The nanobody covers a surface of the phosphoribosyltransferase from a Micrarchaeota archaeon where a hydrophobic patch, built around a tryptophan, is bordered by charged side chains, a threonine-rich loop and a helix near the C-terminus.

Target sequence: MKLLSISWADNAKLCEGLASTISSSGFRPDMIVGISRGGLVPARILSDILGVRELFTIRVSFYTGVGKTATAPKIVQPLVERLEGKRVLLVDDVSDTGKSLIVAKEHLENMGAREVKVATLHFKPHSKFRPDFFVSKTDAWLVYPWEKHESAKELGKKVSEL

Starting nanobody (VHH): EVQLVESGGGLVKPGGSLRLSCAASGFTMENWRMFWFRQAPGKEREFVSAIKPSGTILYADSVKGRFTISRDNAKNSLYLQMNSLRAEDTAVYYCVTLDPFDPLLRMYWGQGTLVTVSS

Structure prediction before any mutation:
């Protein structure tokens, strides 16, 4: 099991590759929805590359455990309009357990989306959810450039070591 | 609230083995990142191993191939199997977790269990 630290430059290449995969499939989304927080940066980059100005975020907050309360995802309301008839690209950084992606996709479908396809940079072999689009499959411990400080704290490392 | 209780530490000769346990309460371990850290006398706390909800595992280079992290979600327990122990492994070992939904990203630490590797 390896630690894989992804530079900002590597991230840019991953996002270009992801966009190419989406375009090659023929899927033409009407809007992009990023899952806060990991999906925010990839979603913004994909919005630029794919030319999709309709960009929103949701937050999945749920848990099953003693003393914790599940909450529903939030929809960003600058487009309070319905999702009916919309082809939605749902974006996160990685399909790790897959649980947040399952809940987020289901939520968007319940809001009336015609089609929801899921894109991530990475896909873990044991995830419960295979994205429609991803760049690479890996079981490495991923550290994305936007989470280096949190990861350094978690792993007892200096930020410079990631 | 979140509680972590380590056990299984003790005195062992070099080359020996020990299995550490961590009983968790106040959260569902399956959904949280779980860690082992250690602190040798006079040194800073250092990372030993981690396991994510997805089952992704990471080891410090100093313990790779000798230590194995595992968990039993049904018992809400975390384990560290330590083989081929060396004097340098002498430390207090801590079970640690991070609430993935805590806006402050607080890490919770157990009280630790002492492992002494000595002739």
């Amino acid at each position: 099991m390896k630690l894989l630290s992804i530079s900002w430059a590597d991230n840019a290449k991953l996002c270009e590759g992801l966009a190419s995969t989406i375009s090659s499939s023929g899927f033409r989304p009407d809007m992009i929805v990023g899952i806060s927080r990991g999906g925010l940066v990839p979603a913004r980059i994909l919005s630029d590359i794919l030319g999709v100005r309709e960009l929103f975020t949701i937050r999945v907050s749920f848990y099953t455990g003693v003393g914790k309360t599940a909450t529903a995802p939030k929809i960003v309301q600058p487009l309070v309009e319905r999702l009916e008839g919309k082809r939605v690209l749902l974006v996160d950084d990685v399909s790790d357990t897959g649980k947040s992606l399952i809940v987020a996709k289901e939520h968007l479908e319940n809001m009336g989306a015609r089609e929801v396809k899921v894109a991530t940079l990475h896909f873990k072999p044991h995830s419960k959810f295979r994205p429609d689009f991803f760049v690479s499959k890996t079981d490495a411990w991923l550290v994305y450039p936007w989470e280096k400080h949190e990861s350094a704290k978690e792993l007892g490392k200096k930020v410079s070591e990631l | 609230e979140v509680q972590l209780v380590e056990s299984g530490g003790g005195l062992v000769k070099p080359g020996g083995s020990l299995r550490l346990s961590c009983a968790a309460s106040g959260f569902t371990m399956e959904n949280w990142r779980m860690f082992w850290f250690r602190q040798a006398p006079g040194k800073e706390r250092e990372f030993v191993s981690a396991i994510k909800p997805s089952g992704t595992i990471l080891y410090a280079d100093s313990v790779k191939g000798r230590f194995t992290i595992s968990r039993d979600n049904a018992k809400n327990s975390l384990y560290l199997q330590m083989n081929s122990l060396r004097a340098e492994d002498t430390a207090v070992y801590y079970c640690v977790t991070l609430d993935p939904f805590d806006p402050l990203l607080r890490m919770y630490w157990g009280q630790g269990t002492l492992v002494t590797v000595s002739s």

Residues are numbered sequentially along each chain, without an antibody numbering scheme. Every gain, loss and neutral effect described here is a computed estimate, and the structures too are modelled rather than measured.

At the start, the binder's CDR2 lies across target M1, L3 and W141 and reaches D96 and K124. CDR1 engages target K99 and E154, while CDR3 touches both target S61 to Y63 and the helix carrying E154. Each design is compared with the parent sequence, meaning the best one so far.

## Design 1: T28R

T28R, in CDR1, is predicted to be tolerated, scoring about level with the parent sequence. The threonine has no stable contact, whereas the arginine rests against target T69 and hydrogen-bonds to its backbone. However, binder E30 loses its salt bridge with target K99, which may cancel the gain. The change is not kept.

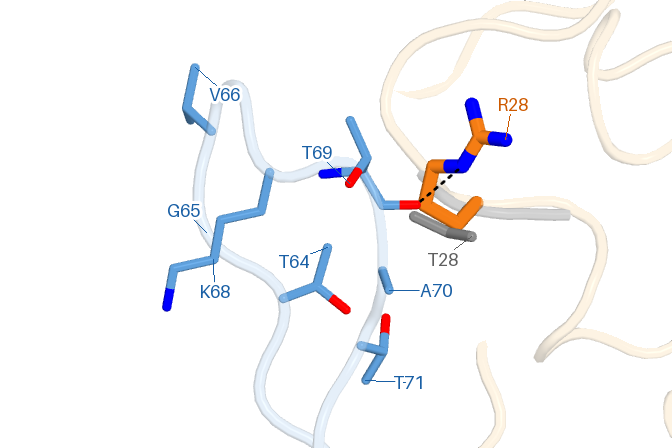
T28R beside target T64 to V66 and K68 to T71, with the old side chain in gray, the new one in orange and target residues in blue. Here and below, any dashes link polar atoms that lie close in one sampled model; the text goes by what most predictions agree on, which may be fewer bonds.

## Design 2: F35H/K52L/T56N

With F35H/K52L/T56N, predicted affinity falls sharply. In the parent sequence, F35 lies against target E154, K52 pairs with target D96 and leans on W141, and T56 touches target M1 and W141 while hydrogen-bonding to K124. Leucine cannot form the salt bridge, a plausible cost, but the variant has no reliable pose and the three effects cannot be separated.

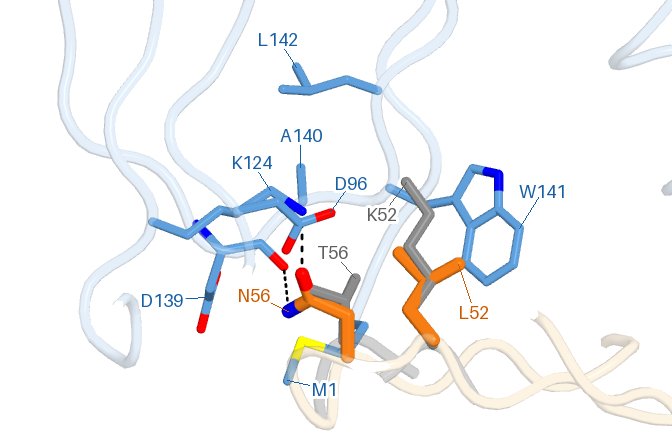
T56N and K52L with target M1, D96, K124 and W141.

## Design 3: F27M/T56Y/F101I

F27M/T56Y/F101I scores far below the parent sequence. Binder F27 has no consistent partner, while F101 in CDR3 covers target S61, F62 and Y63. Tyrosine may be too large for the site that binder T56 fills beside target W141, although the modelled complex is too uncertain to confirm this.

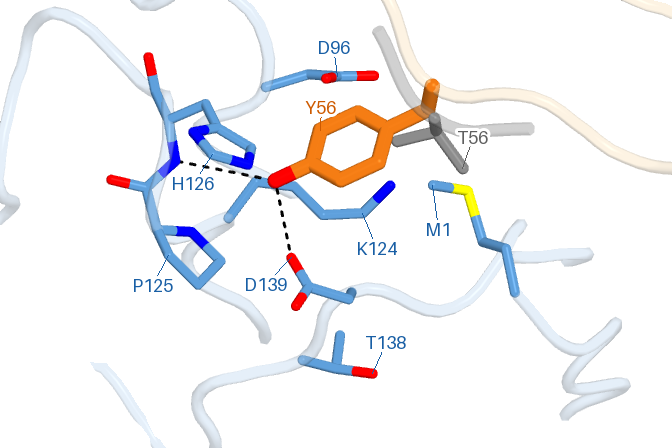
T56Y among target M1, D96, K124, H126 and D139.

## Design 4: R33Y

R33Y alone is predicted to be severely damaging. This CDR1 arginine lies along target E154 and forms a salt bridge with it. The variant cannot be placed with confidence, but the likely lesson is that a rigid, neutral ring substitutes poorly for a flexible, positive side chain facing a glutamate.

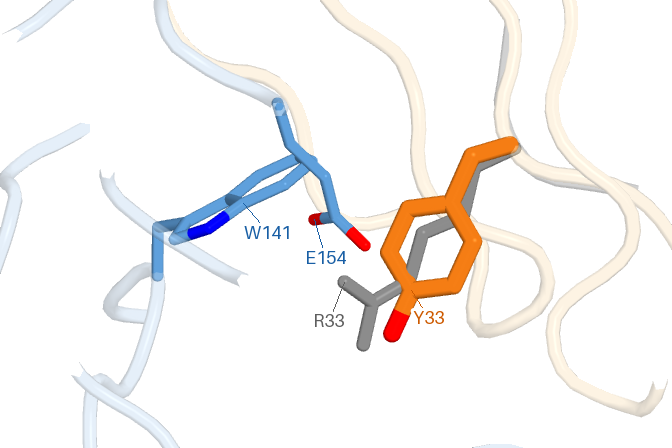
R33Y laid onto the parent pose, with target W141 and E154.

## Design 5: L58Y

L58Y, in CDR2, is predicted to diminish binding. Leucine nestles among target L3, W141 and L155. Tyrosine retains W141 but otherwise meets target M1 and hydrogen-bonds to K124, and the binder shifts.

Framework F47 gains contact with target M1 and W141, and binder T56 bonds to target D96. Against that, binder E30 and N31 both release target K99, and binder K52 leaves target W141. The larger ring seems to gain local contacts at the expense of the overall fit.

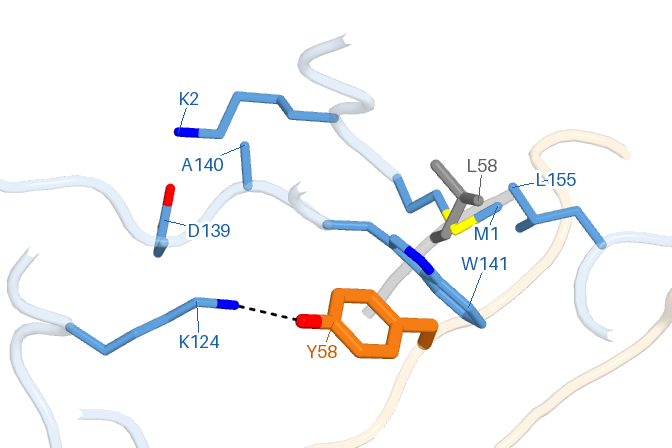
L58Y with target M1, K124, W141 and L155.

## Design 6: N31F/A50M/G55T

N31F/A50M/G55T brings a large fall in predicted affinity. Phenylalanine cannot reproduce the hydrogen bond from binder N31 to target K99. The other changes add bulk in CDR2, where A50 sits against target W141 and G55 grazes target M1. With no dependable pose, any of them could be responsible.

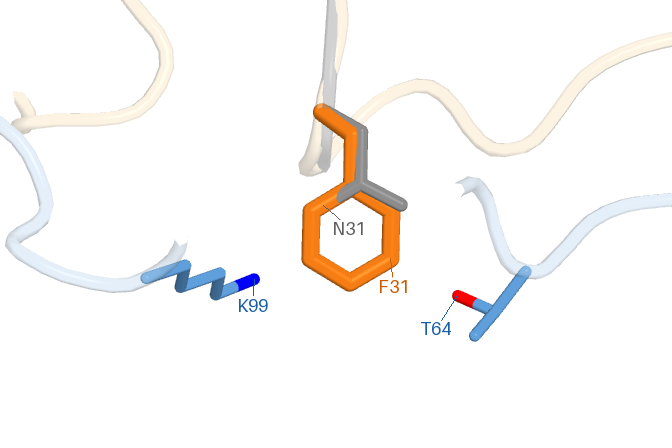
N31F overlaid on the parent pose, near target T64 and K99.

## Design 7: F35R/S54Y/T56E

F35R/S54Y/T56E is predicted to be highly damaging. In the parent sequence, the small S54 fits against target D96 and T97 and hydrogen-bonds to D96. Tyrosine could crowd that spot, and glutamate at binder position 56 could be repelled by target D96 and D139. The F35 ring that meets target E154 is also gone. No trustworthy pose distinguishes these explanations.

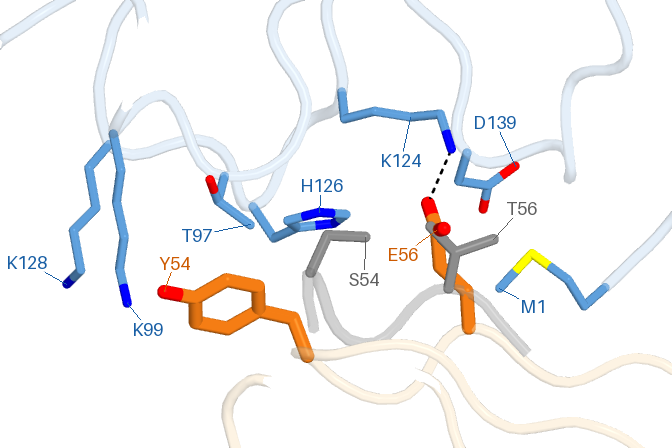
T56E and S54Y with target M1, T97, K124, H126 and D139.

## Design 8: T56G

T56G scores below the parent sequence. Glycine only brushes target M1 and W141 and loses the hydrogen bond to K124. New contacts from binder T28 to target T71 and from binder N31 to target F62 do not compensate. Threonine probably suits this edge of the hydrophobic patch because it offers both a methyl group and a hydroxyl.

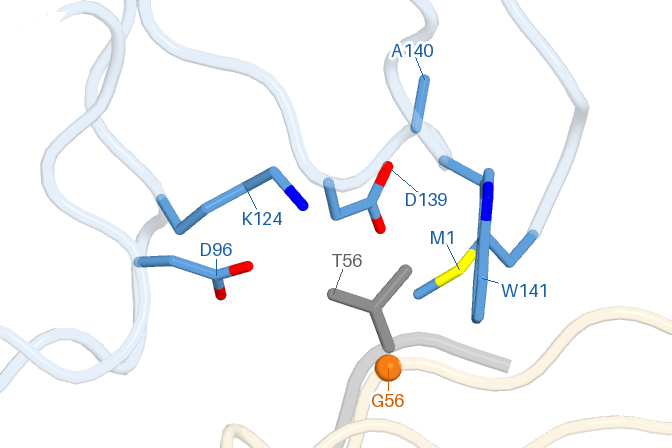
T56G beside target M1, K124, D139 and W141.

## Design 9: R33I/P53K/I57N

R33I/P53K/I57N is predicted to diminish binding greatly, leaving no credible pose. Binder position 33 again loses the charge that pairs with target E154, which echoes R33Y. Yet replacing the rigid P53, lightly touching target T97, or the hydrophobic I57, resting on target M1, may also contribute.

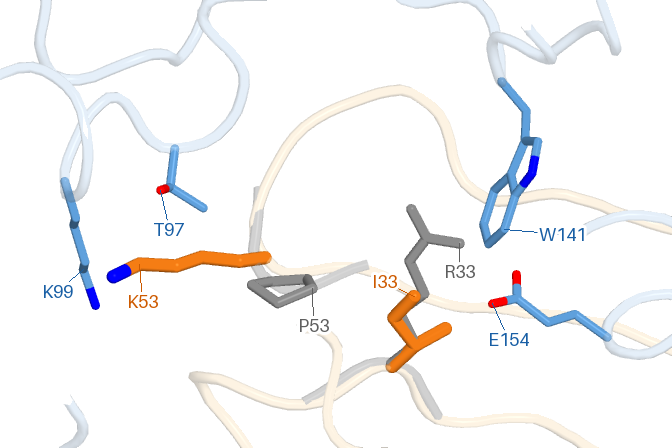
R33I and P53K laid onto the parent pose, with target T97, K99, W141 and E154.

## Design 10: A50I

Predicted affinity falls steeply with A50I. The alanine's methyl group meets target W141 directly. Isoleucine is also hydrophobic, so size and branching are the probable trouble: there appears to be little room against the tryptophan, though the variant's placement is too uncertain to show a clash.

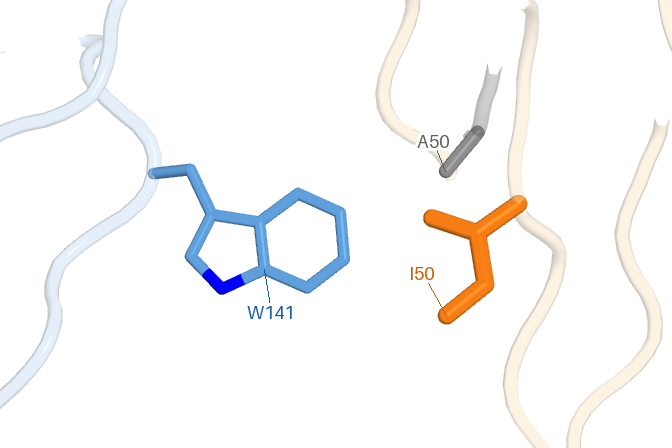
A50I and target W141.

## Design 11: N31T/K52Y/M107R

N31T/K52Y/M107R scores far below the parent sequence. It alters the binder's hydrogen-bond partner for target K99, removes the charge paired with target D96, and puts arginine where M107 of CDR3 lies against target K153 and E154. The missing salt bridge is a reasonable suspect, but no reliable structure supports a single cause.

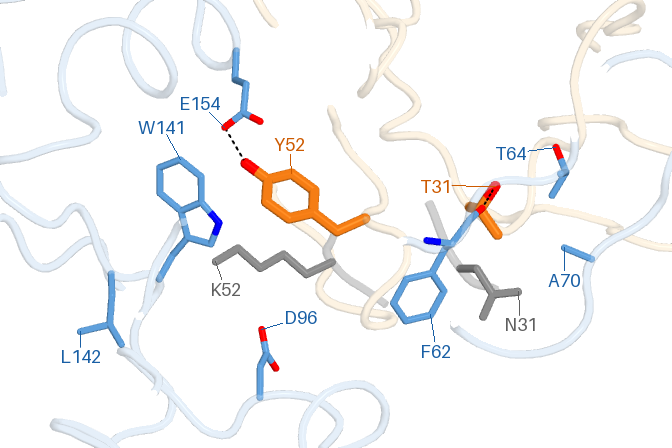
K52Y and N31T with target F62, T64, D96 and W141.

## Design 12: W32D/P53Y/L98Q

The combination W32D/P53Y/L98Q is predicted to be very damaging. Binder L98 contacts target E154, but P53 only skims target T97 and W32 has no lasting contact. These contacts explain little, and the new pose is unresolved. The tryptophan and proline may help hold their own loops in shape.

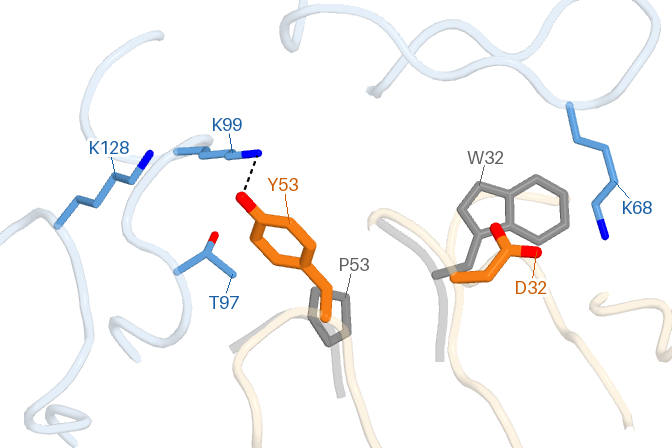
P53Y and W32D with target K68, T97, K99 and K128.

## Design 13: K52V/I57Y/M107R

For K52V/I57Y/M107R, predicted affinity falls a long way. Valine cannot pair with target D96, tyrosine adds bulk beside target M1, and arginine brings positive charge near target K153 as well as E154. No convincing pose emerges. All three replacements of binder K52 fare badly, which suggests that the lysine matters, although each comes with other changes.

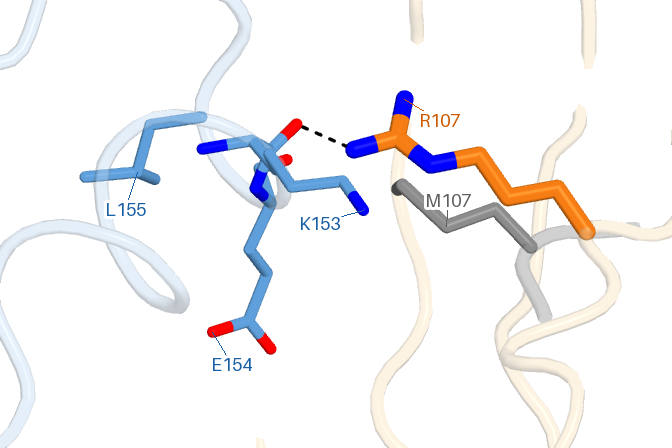
M107R next to target K153, E154 and L155.

## Design 14: G26L/T56A/F101L

G26L/T56A/F101L is predicted to diminish binding. Binder position 26 stays marginal, with leucine brushing target G67 to T69. Alanine gives up the hydrogen bond to target K124 and close contact with M1 and W141, while binder L101 retains only target Y63. Binder D99 gains contact with target K68. The resemblance to T56G points to position 56 without isolating it, and the starting nanobody remains the parent sequence.

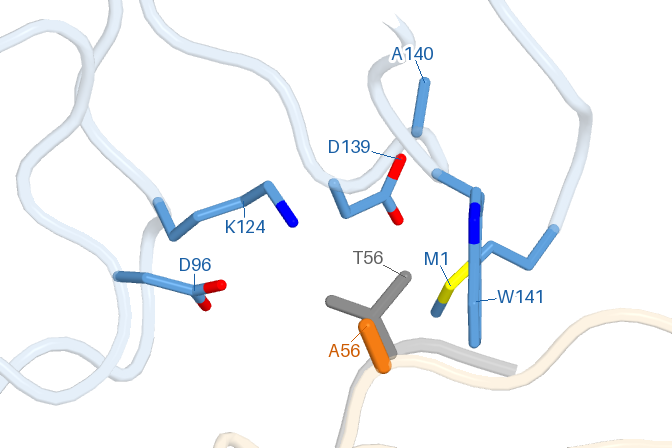
T56A with target M1, K124, D139 and W141.

## Design 15: N31D/L98K/F101G

With N31D/L98K/F101G, predicted affinity rises. In CDR1, D31 turns a hydrogen bond with target K99 into a salt bridge. In CDR3, K98 replaces a nonpolar contact with target E154 by another salt bridge. G101 surrenders the ring's contacts and scarcely reaches target F62.

Elsewhere, binder T28 meets target A70, binder W32 meets target T64, and binder T56 hydrogen-bonds to target D139. Better charge pairing is a likely explanation, though no change is tested alone. All three are carried forward as the new parent sequence.

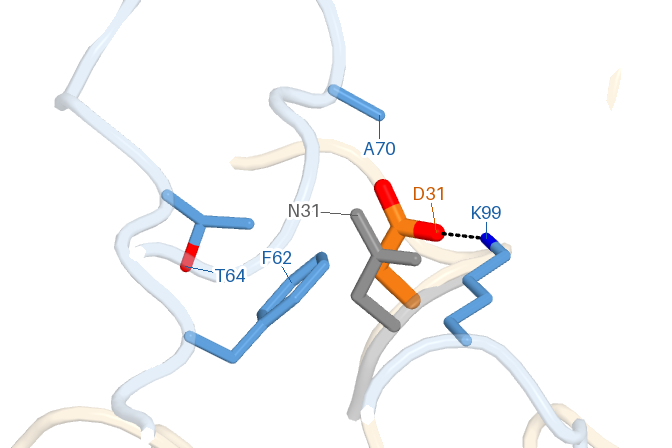
N31D with target F62, T64, A70 and K99.

## Design 16: T28R

On this parent sequence, T28R is predicted to boost binding, and it is kept. The threonine hydrogen-bonds to the backbone of target K68. The arginine instead forms a main-chain hydrogen bond with the backbone of target T69 and stays against A70, despite approaching the like charge of K99. Binder W32 trades target T64 for a hydrogen bond to T71, binder R33 gains target W141, and binder M107 loses target E154.

The same change is neutral in design 1, so its value depends on context. One possibility is that binder D31 now offsets the charge of target K99, making a nearby arginine easier to accommodate.

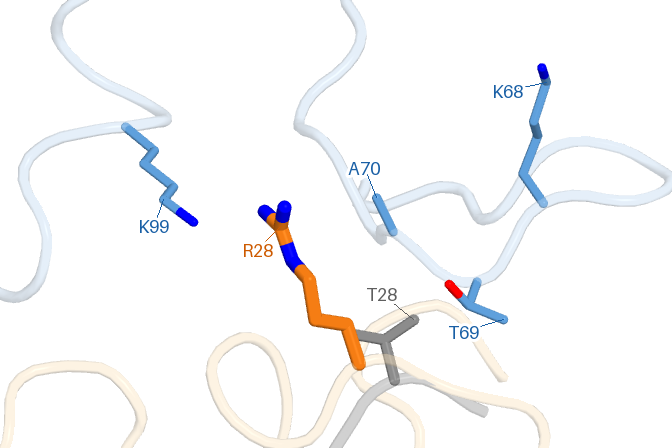
T28R with target K68, T69, A70 and K99.

## What the predictions favor

The best design carries T28R/N31D/L98K/F101G. It scores far above the starting nanobody, and its interface is modelled with confidence.

Final sequence: EVQLVESGGGLVKPGGSLRLSCAASGFRMEDWRMFWFRQAPGKEREFVSAIKPSGTILYADSVKGRFTISRDNAKNSLYLQMNSLRAEDTAVYYCVTKDPGDPLLRMYWGQGTLVTVSS

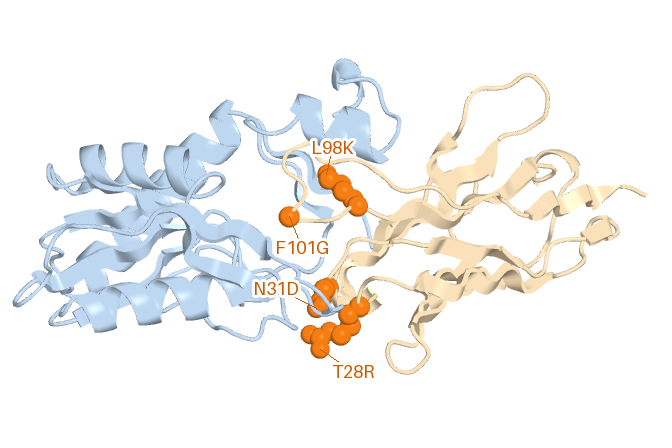
The final complex, with the target in pale blue, the binder in pale orange and side chains that differ from the start as orange spheres.

Around target W141, the predictions favor a closely fitted CDR2: a small alanine at binder position 50, a threonine at 56 that combines packing with hydrogen bonds to target K124 and D139, and an aliphatic leucine at 58. Single changes support each preference.

Around that patch, they favor complementary charges: binder R33 and K98 toward target E154, binder K52 toward target D96, and binder D31 toward target K99. Only R33 is tested alone, so the others are inferred from combinations. Binder R28 is predicted to be advantageous beside target T69 and A70 once N31D/L98K/F101G is present, and that background does well without an aromatic ring at 101.

The predictions argue against enlarging binder A50, stripping the side chain from T56, putting tyrosine at 58, or removing the positive charge at 33 and probably 52. Extra local contacts appear to be a poor trade when they shift the binder away from its existing polar partners.